A binder for the RNase A-like domain-containing protein of an unclassified Chryseobacterium faces a chemically mixed surface. At the site considered here, strands bearing aliphatic and aromatic side chains lie beside helical residues that carry charge. The problem is to cover the nonpolar groups without stripping water from polar ones that are then left with no partner.

The target sequence, which may be one domain of the protein, is: MATSVTPAPAEASTFTNEAVAESVIRSTIRSNRTAIKSWLKGSNSVDNLVLEYNGVNNIGRGIMRNTGIINELNNARIVLKSNGSGNYFILTAFPK

The starting design is a helical minibinder of 64 residues: VSLFYLHAAIFAALEGPRRFASMSEDEALAAFEAYLRERGRPPLTEEDREEFREYQREVREELA

This is the structural model for those sequences.
């Protein structure tokens, strides 16, 4: 088994509450408007768009895959999927 | 993004994507409708229900 450690993402994570989840998602989309527009124009070559949210405040918690430890999380990943007609939807979003 | 998909994505994220993906279509739809009802939002149309079922299938595929 490979011993090179890639940082394990939280195996299960959730946002603190609805307001936090919405704020993180909206902030991430706003910060990446240009990248999203470019991706939508060329959706034939890009399957999903992965966006990273990086914050300094706690926005959720998760269980680390390799340790089972519950950690406070400041960052998130938002995955967008193209609907094939110049728009998109949020496929998944989770703290990390 | 439409408000429908934003709320669906928030709901799924609060459930936990794995938990959400494991729910039956009827279970997930009923839970999402309850989530919306608690927040004073109108009931889903049949068109919205169909879109929500498709959304859950997409999440299942992503996590498979």
């Amino acid at each position: 088994m490979a011993t090179s450690v890639t940082p394990a993402p939280a195996e299960a994570s959730t946002f603190t509450n609805e307001a936090v989840a919405e704020s993180v998602i909206r902030s991430t989309i706003r910060s990446n408007r240009t990248a999203i527009k470019s991706w939508l124009k060329g959706s034939n070559s890009v399957d999903n768009l992965v966006l990273e949210y990086n914050g300094v405040n706690n926005i959720g918690r998760g269980i680390m895959r390799n340790t089972g430890i519950i950690n406070e999380l400041n960052n998130a990943r938002i995955v967008l999927k193209s609907n094939g007609s110049g728009n998109y939807f949020i496929l998944t979003a989770f703290p990390k | 993004v439409s408000l429908f998909y934003l709320h669906a994505a928030i709901f799924a994220a609060l459930e936990g994507p794995r938990r959400f993906a494991s729910m039956s279509e009827d279970e997930a739809l009923a839970a999402f409708e309850a989530y919306l009802r608690e927040r004073g939002r109108p009931p889903l149309t049949e068109e919205d229900r169909e879109e929500f079922r498709e959304y859950q299938r997409e999440v299942r595929e992503e996590l498979a």

All structures and outcomes described here are computed, not measured by experiment. Each mutant is made from the best design so far, called the parent, and is compared with it.

## E58D/V59A

The E58D/V59A mutant shows reduced predicted binding to the target. In helix 4 of the parent, Glu58 forms a salt bridge with target Lys81, and Val59 rests on target Leu91 and Thr92. Both mutations shorten a side chain and may pull it out of reach, but the mutant cannot be placed reliably on the target, and their effects are not separable.

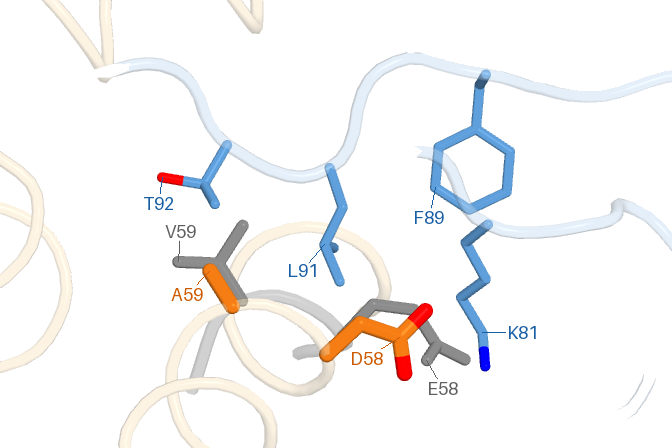
E58D/V59A, with old side chains in gray, new ones in orange, and target Lys81, Phe89, Leu91 and Thr92 in blue. These views use one predicted model apiece and draw its polar contacts as dashes; the discussion ignores those that don't recur across predictions.

## A9G

For A9G, the model predicts severely impaired binding. Ala9, in helix 1 of the binder, lies against target Ile90, whereas the glycine mutant has no dependable binding geometry. Removing the methyl group probably costs both a nonpolar contact and some helix stability.

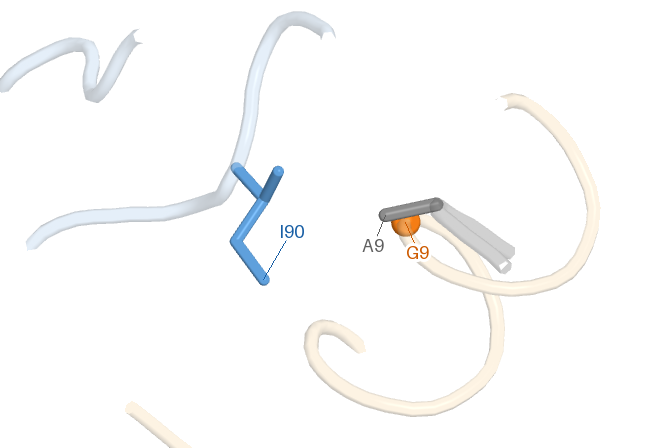
A9G beside target Ile90.

## A13I

The binder bearing A13I is predicted to underperform the parent. Isoleucine at this helix 1 position touches target Phe15 and Ala93, as alanine does, but the interface shifts around it. Binder Leu14 loses target Asn17 and binder Tyr55 stops packing against target Leu91, despite gains that include a salt bridge from binder Glu62 to target Lys81. The branched side chain may be too bulky here.

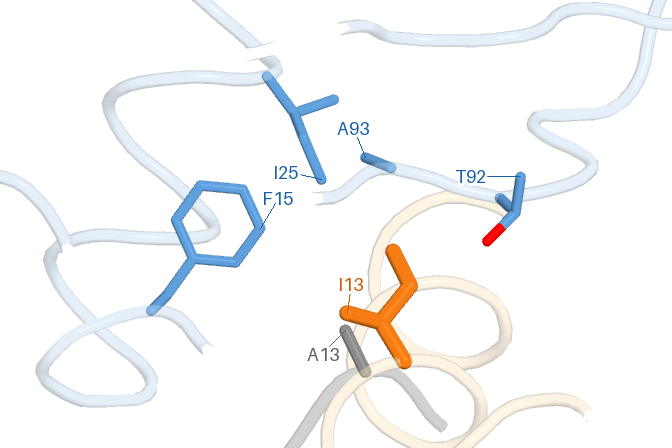
A13I among target Phe15, Ile25, Thr92 and Ala93.

## R39N/Y55N

For R39N/Y55N, much worse binding is expected. In the parent, Arg39 of helix 3 pairs with target Glu18, while Tyr55 of helix 4 lies against target Phe89 and hydrogen-bonds to the backbone of target Ile90 and Leu91. Asparagine offers neither the charge nor the ring, so both attachments may weaken, although no trustworthy complex emerges to show this.

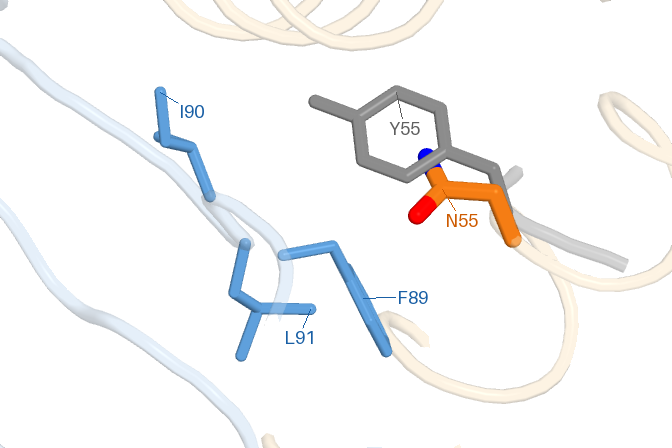
Y55N with target Phe89, Ile90 and Leu91.

## E62F

With E62F in place, the modelled binder engages the target far better than the parent does. Glu62, in helix 4, hydrogen-bonds to target Asn48 and touches target Leu91. Phenylalanine gives up that bond and spreads across target Val79, Leu91 and Thr92. This largely nonpolar strand surface appears to suit a ring better than a carboxylate, which is costly to desolvate. The mutant becomes the parent.

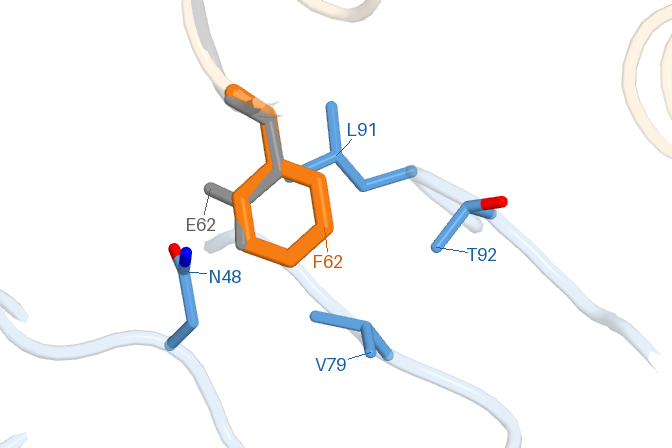
E62F with target Asn48, Val79, Leu91 and Thr92.

## L14E

The computed effect of L14E on binding is strongly unfavorable. Leu14, in binder helix 1, covers target Asn17 and Glu18. The mutant's position is uncertain, but a glutamate here would sit near the Glu18 carboxylate, making repulsion a plausible cause.

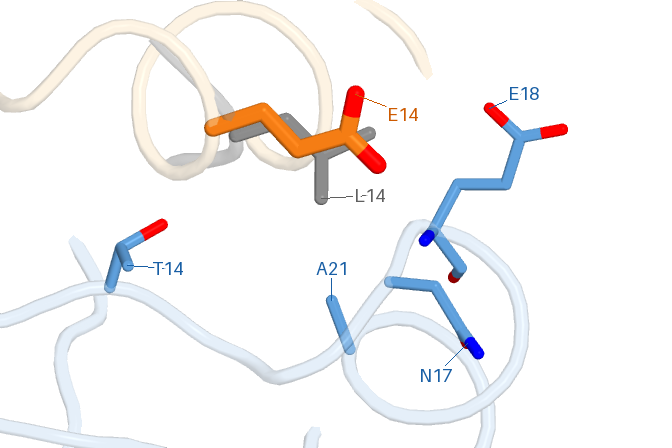
L14E near target Thr14, Asn17, Glu18 and Ala21.

## I10E

The I10E mutant shows greatly reduced predicted binding. Ile10, one helical turn before Leu14 in the binder, contacts target Glu18 and Glu22. No credible bound arrangement is found for the mutant, presumably because a negative charge replaces a nonpolar surface beside these acidic residues.

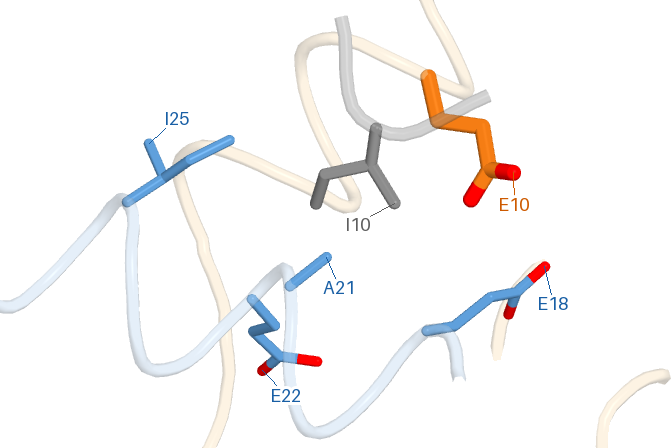
I10E facing target Glu18, Ala21, Glu22 and Ile25.

## A9V

The model returns sharply impaired binding for A9V. Valine still meets target Ile90, but binder Tyr55 loses its contact with target Phe89 and its hydrogen bond to the Ile90 backbone, and binder Tyr35 no longer rests against target Glu18. Together with A9G, this suggests a close fit in which alanine fills the space and valine displaces its surroundings.

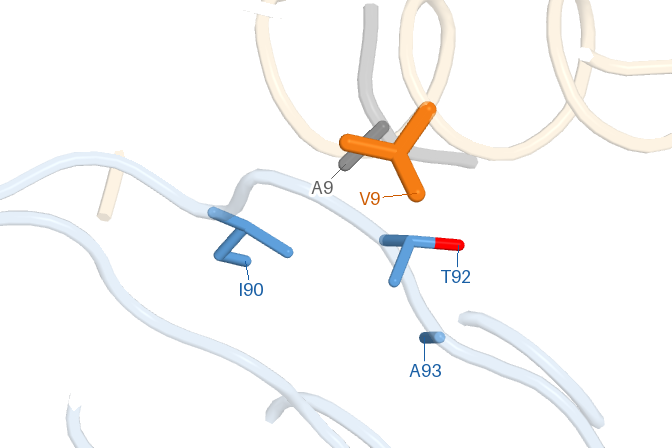
A9V with target Ile90, Thr92 and Ala93.

## R39Y/E58L

The binder bearing R39Y/E58L is predicted to perform about like the parent, which is retained. The salt bridges to target Glu18 and Lys81 disappear, yet binder Tyr39 keeps contact with Glu18 and binder Leu58 with target Phe89. Binder Arg41 also gains a salt bridge to target Glu22. The original ion pairs thus seem replaceable, perhaps because the new one compensates.

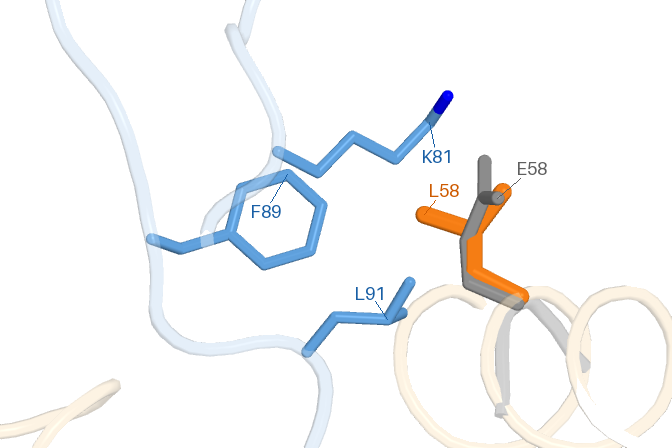
E58L beside target Lys81, Phe89 and Leu91.

## F62Y

For F62Y, essentially no change in binding is expected. Tyrosine covers the same target residues as phenylalanine, namely Val79, Leu91 and Thr92. The ring appears to do the work, with no evident benefit from the hydroxyl, and the parent keeps Phe62.

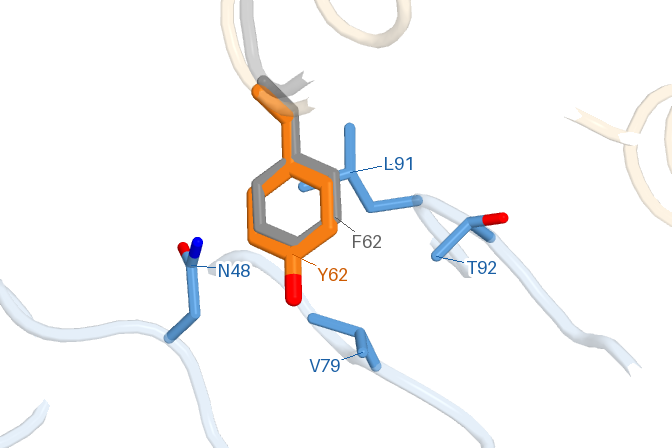
F62Y with target Asn48, Val79, Leu91 and Thr92.

## R39D

With R39D in place, predicted engagement of the target is far worse than in the parent. The salt bridge to target Glu18 gives way to a close approach of negative charges, and binder Tyr55 loses its hydrogen bond to the target Ile90 backbone. Since tyrosine is tolerated here in R39Y/E58L, repulsion probably matters more than the missing positive charge.

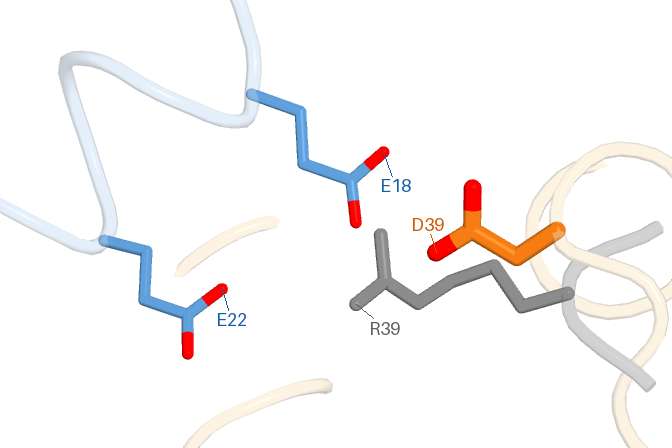
R39D near target Glu18 and Glu22.

## L6Y/A13M

L6Y/A13M is computed to be highly unfavorable for binding. In helix 1, Leu6 only grazes the target, whereas Tyr6 contacts target Glu22 and hydrogen-bonds to target Arg26. Binder Met13 extends beyond target Phe15 to Ile25 and Ala93. In helix 4, however, Tyr55 loses its bond to target Ile90 and Val59 leaves target Leu91. Added bulk on one helix may unseat the other, although neither mutation can be singled out.

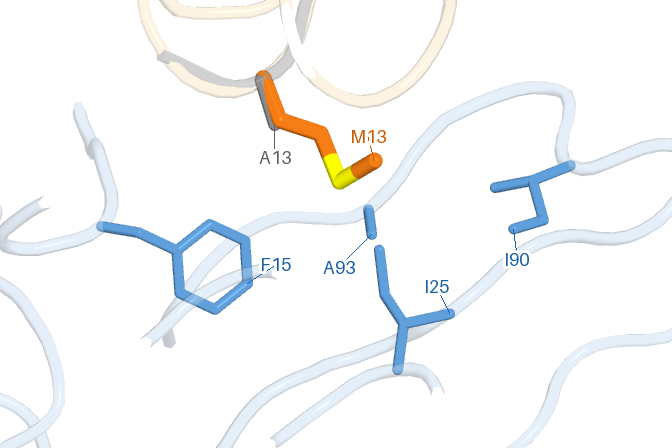
A13M among target Phe15, Ile25, Ile90 and Ala93.

## Y5A/L6R

The binder bearing Y5A/L6R underperforms the parent in the prediction. Tyr5 of helix 1 leans on target Phe89, while alanine makes no persistent contact. Binder Arg6 meanwhile brings a positive charge close to target Arg26. Lost packing, repulsion or both could account for the result.

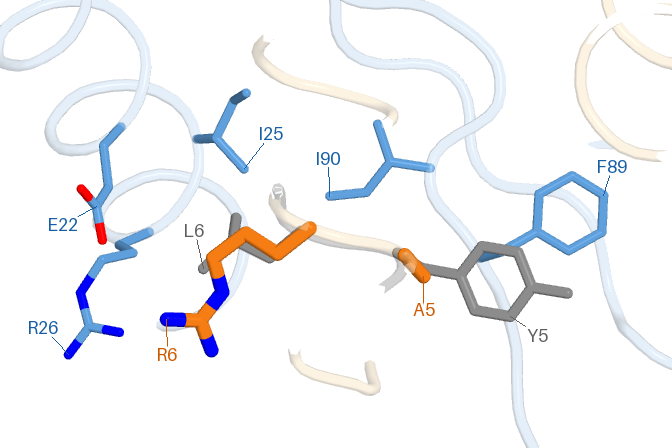
Y5A/L6R with target Glu22, Ile25, Arg26, Phe89 and Ile90.

## Y5F/H7R

For Y5F/H7R, better binding is expected, and both mutations pass into the parent. Binder Phe5 retains the contact with target Phe89, and neither histidine nor arginine at position 7 of helix 1 touches the target consistently. Elsewhere, Arg18 of binder helix 2 gains packing against target Glu11. These contacts do not clearly explain the improvement.

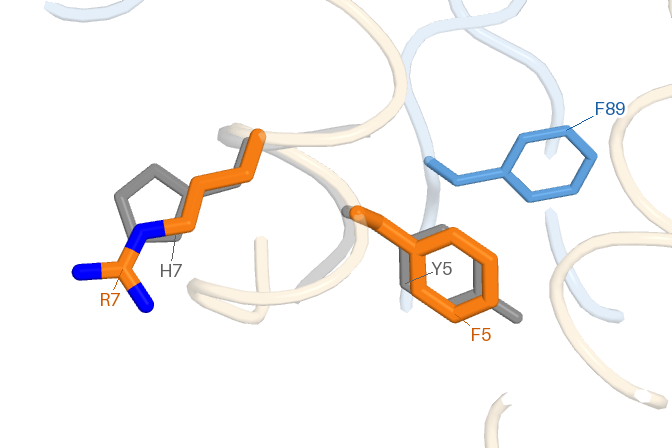
Y5F/H7R with target Phe89.

## L6A/V59Y

With L6A/V59Y in place, the target is expected to be engaged far less well than by the parent. Binder Leu6 makes only glancing contact with target Ile25, Arg26 and Ile90, and binder Val59 sits against target Leu91. Tyrosine may be too large for the latter space, but the mutant has no well-defined complex, and trimming Leu6 may also contribute.

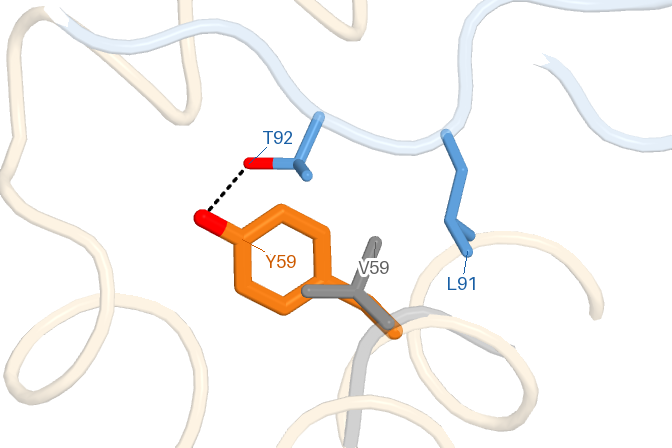
V59Y beside target Leu91 and Thr92.

## R18Q/Y55R

The predicted effect of R18Q/Y55R is very unfavorable. Binder Arg18 forms a salt bridge with target Glu11, which glutamine scarcely reaches. Binder Arg55 stays against target Phe89 but lacks the tyrosine's hydrogen bonds to the backbone of target Ile90 and Leu91, and binder Glu58 loses its ion pair with target Lys81. Any of these polar losses could contribute.

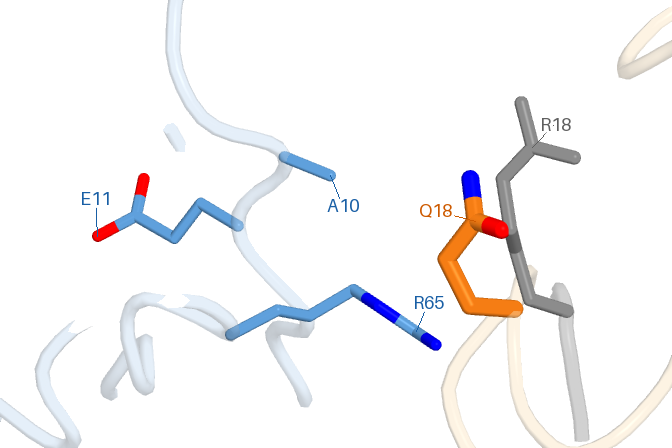
R18Q near target Ala10, Glu11 and Arg65.

## E58R/V59W

The E58R/V59W mutant shows much weaker predicted binding. Its placement is unresolved, but binder Arg58 would present a like charge to target Lys81, the glutamate's former partner, and binder Trp59 would need far more room than valine occupies against target Leu91. Every replacement of Val59 so far accompanies a decline, though always alongside a second mutation.

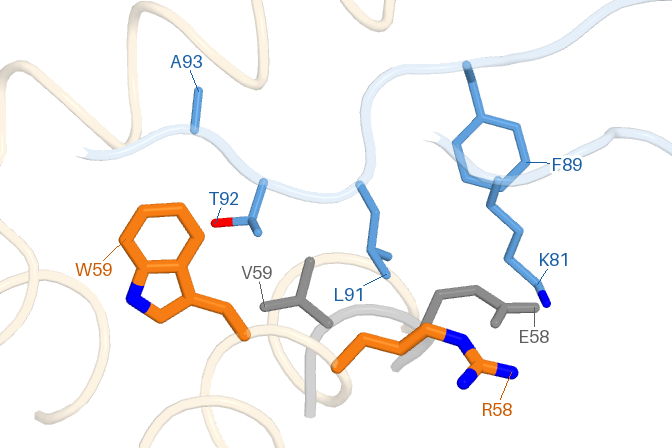
E58R/V59W with target Lys81, Phe89, Leu91, Thr92 and Ala93.

## F5N/Y55W

For F5N/Y55W, the model predicts improved binding, and the mutant becomes the parent. Binder Asn5 keeps the contact with target Phe89, reaches target Ile90 and hydrogen-bonds to its backbone. Binder Trp55 preserves the Phe89 contact and the Ile90 backbone bond, but not the bond to target Leu91. Binder Val1 settles against Phe89 and Ile90, while binder Arg18 loses its packing with target Glu11. Better pairing with the strand backbone may underlie the gain, which belongs to the two mutations jointly.

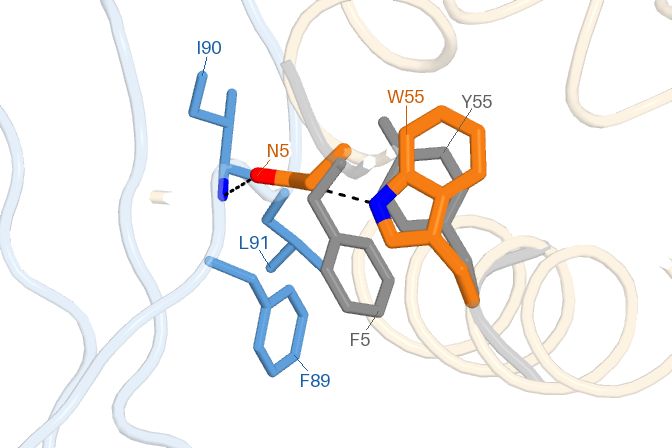
F5N/Y55W along target Phe89, Ile90 and Leu91.

## I10R/L14T

The binder bearing I10R/L14T is predicted to fall far short of the parent. Binder Arg10 keeps the contacts with target Glu18 and Glu22 and adds a salt bridge to the latter. Binder Thr14 retains the Glu18 contact and a backbone hydrogen bond to the target's own Thr14, but loses target Asn17. Packing also lapses between binder Arg39 and Glu18, and between target Phe89 and binder Val1 and Glu58. A new ion pair apparently cannot offset the poorer fit.

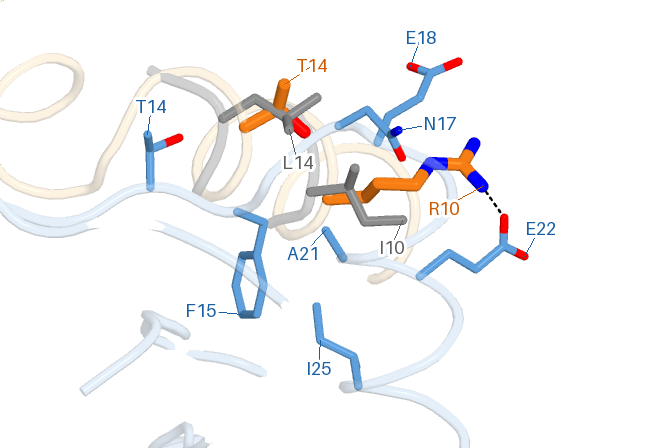
I10R/L14T with target residues including Thr14, Asn17, Glu18 and Glu22.

## What the target asks of a binder

The best design overall carries Y5N/H7R/Y55W/E62F and is predicted to bind far better than the starting design, with a confidently modelled interface. Its sequence is: VSLFNLRAAIFAALEGPRRFASMSEDEALAAFEAYLRERGRPPLTEEDREEFREWQREVREFLA

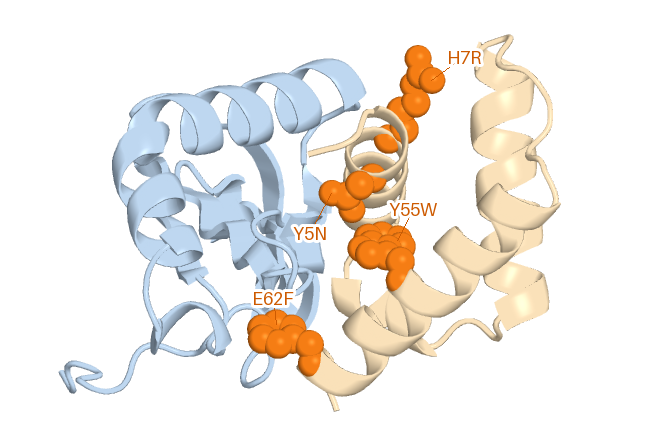
The final complex, with the target in pale blue, the binder in pale orange and side chains that differ from the start as orange spheres.

The predictions favor a binder that covers the target strands with nonpolar side chains while hydrogen-bonding to their backbone. The clearest preference is for an aromatic ring at binder position 62, either phenylalanine or tyrosine, over target Val79, Leu91 and Thr92. Binder position 55 is best served by an aromatic hydrogen-bond donor that meets target Phe89 and the Ile90 backbone, with tryptophan favored in combination with asparagine at position 5. Valine remains the safest choice at position 59, and Arg7 is carried along without separate evidence of benefit.

Along binder helix 1, the predictions favor alanine at positions 9 and 13, isoleucine at 10 and leucine at 14. Position 39 faces target Glu18 and accepts arginine, or tyrosine when accompanied by Leu58. The changes to avoid are acidic side chains at binder positions 10, 14 and 39, glycine at 9, and extra bulk at 9 or 13. Paired mutations also caution, less firmly, against positive charges near target Arg26 or Lys81. A new local contact is not expected to help if it comes at the cost of the fit along target Phe89 to Leu91.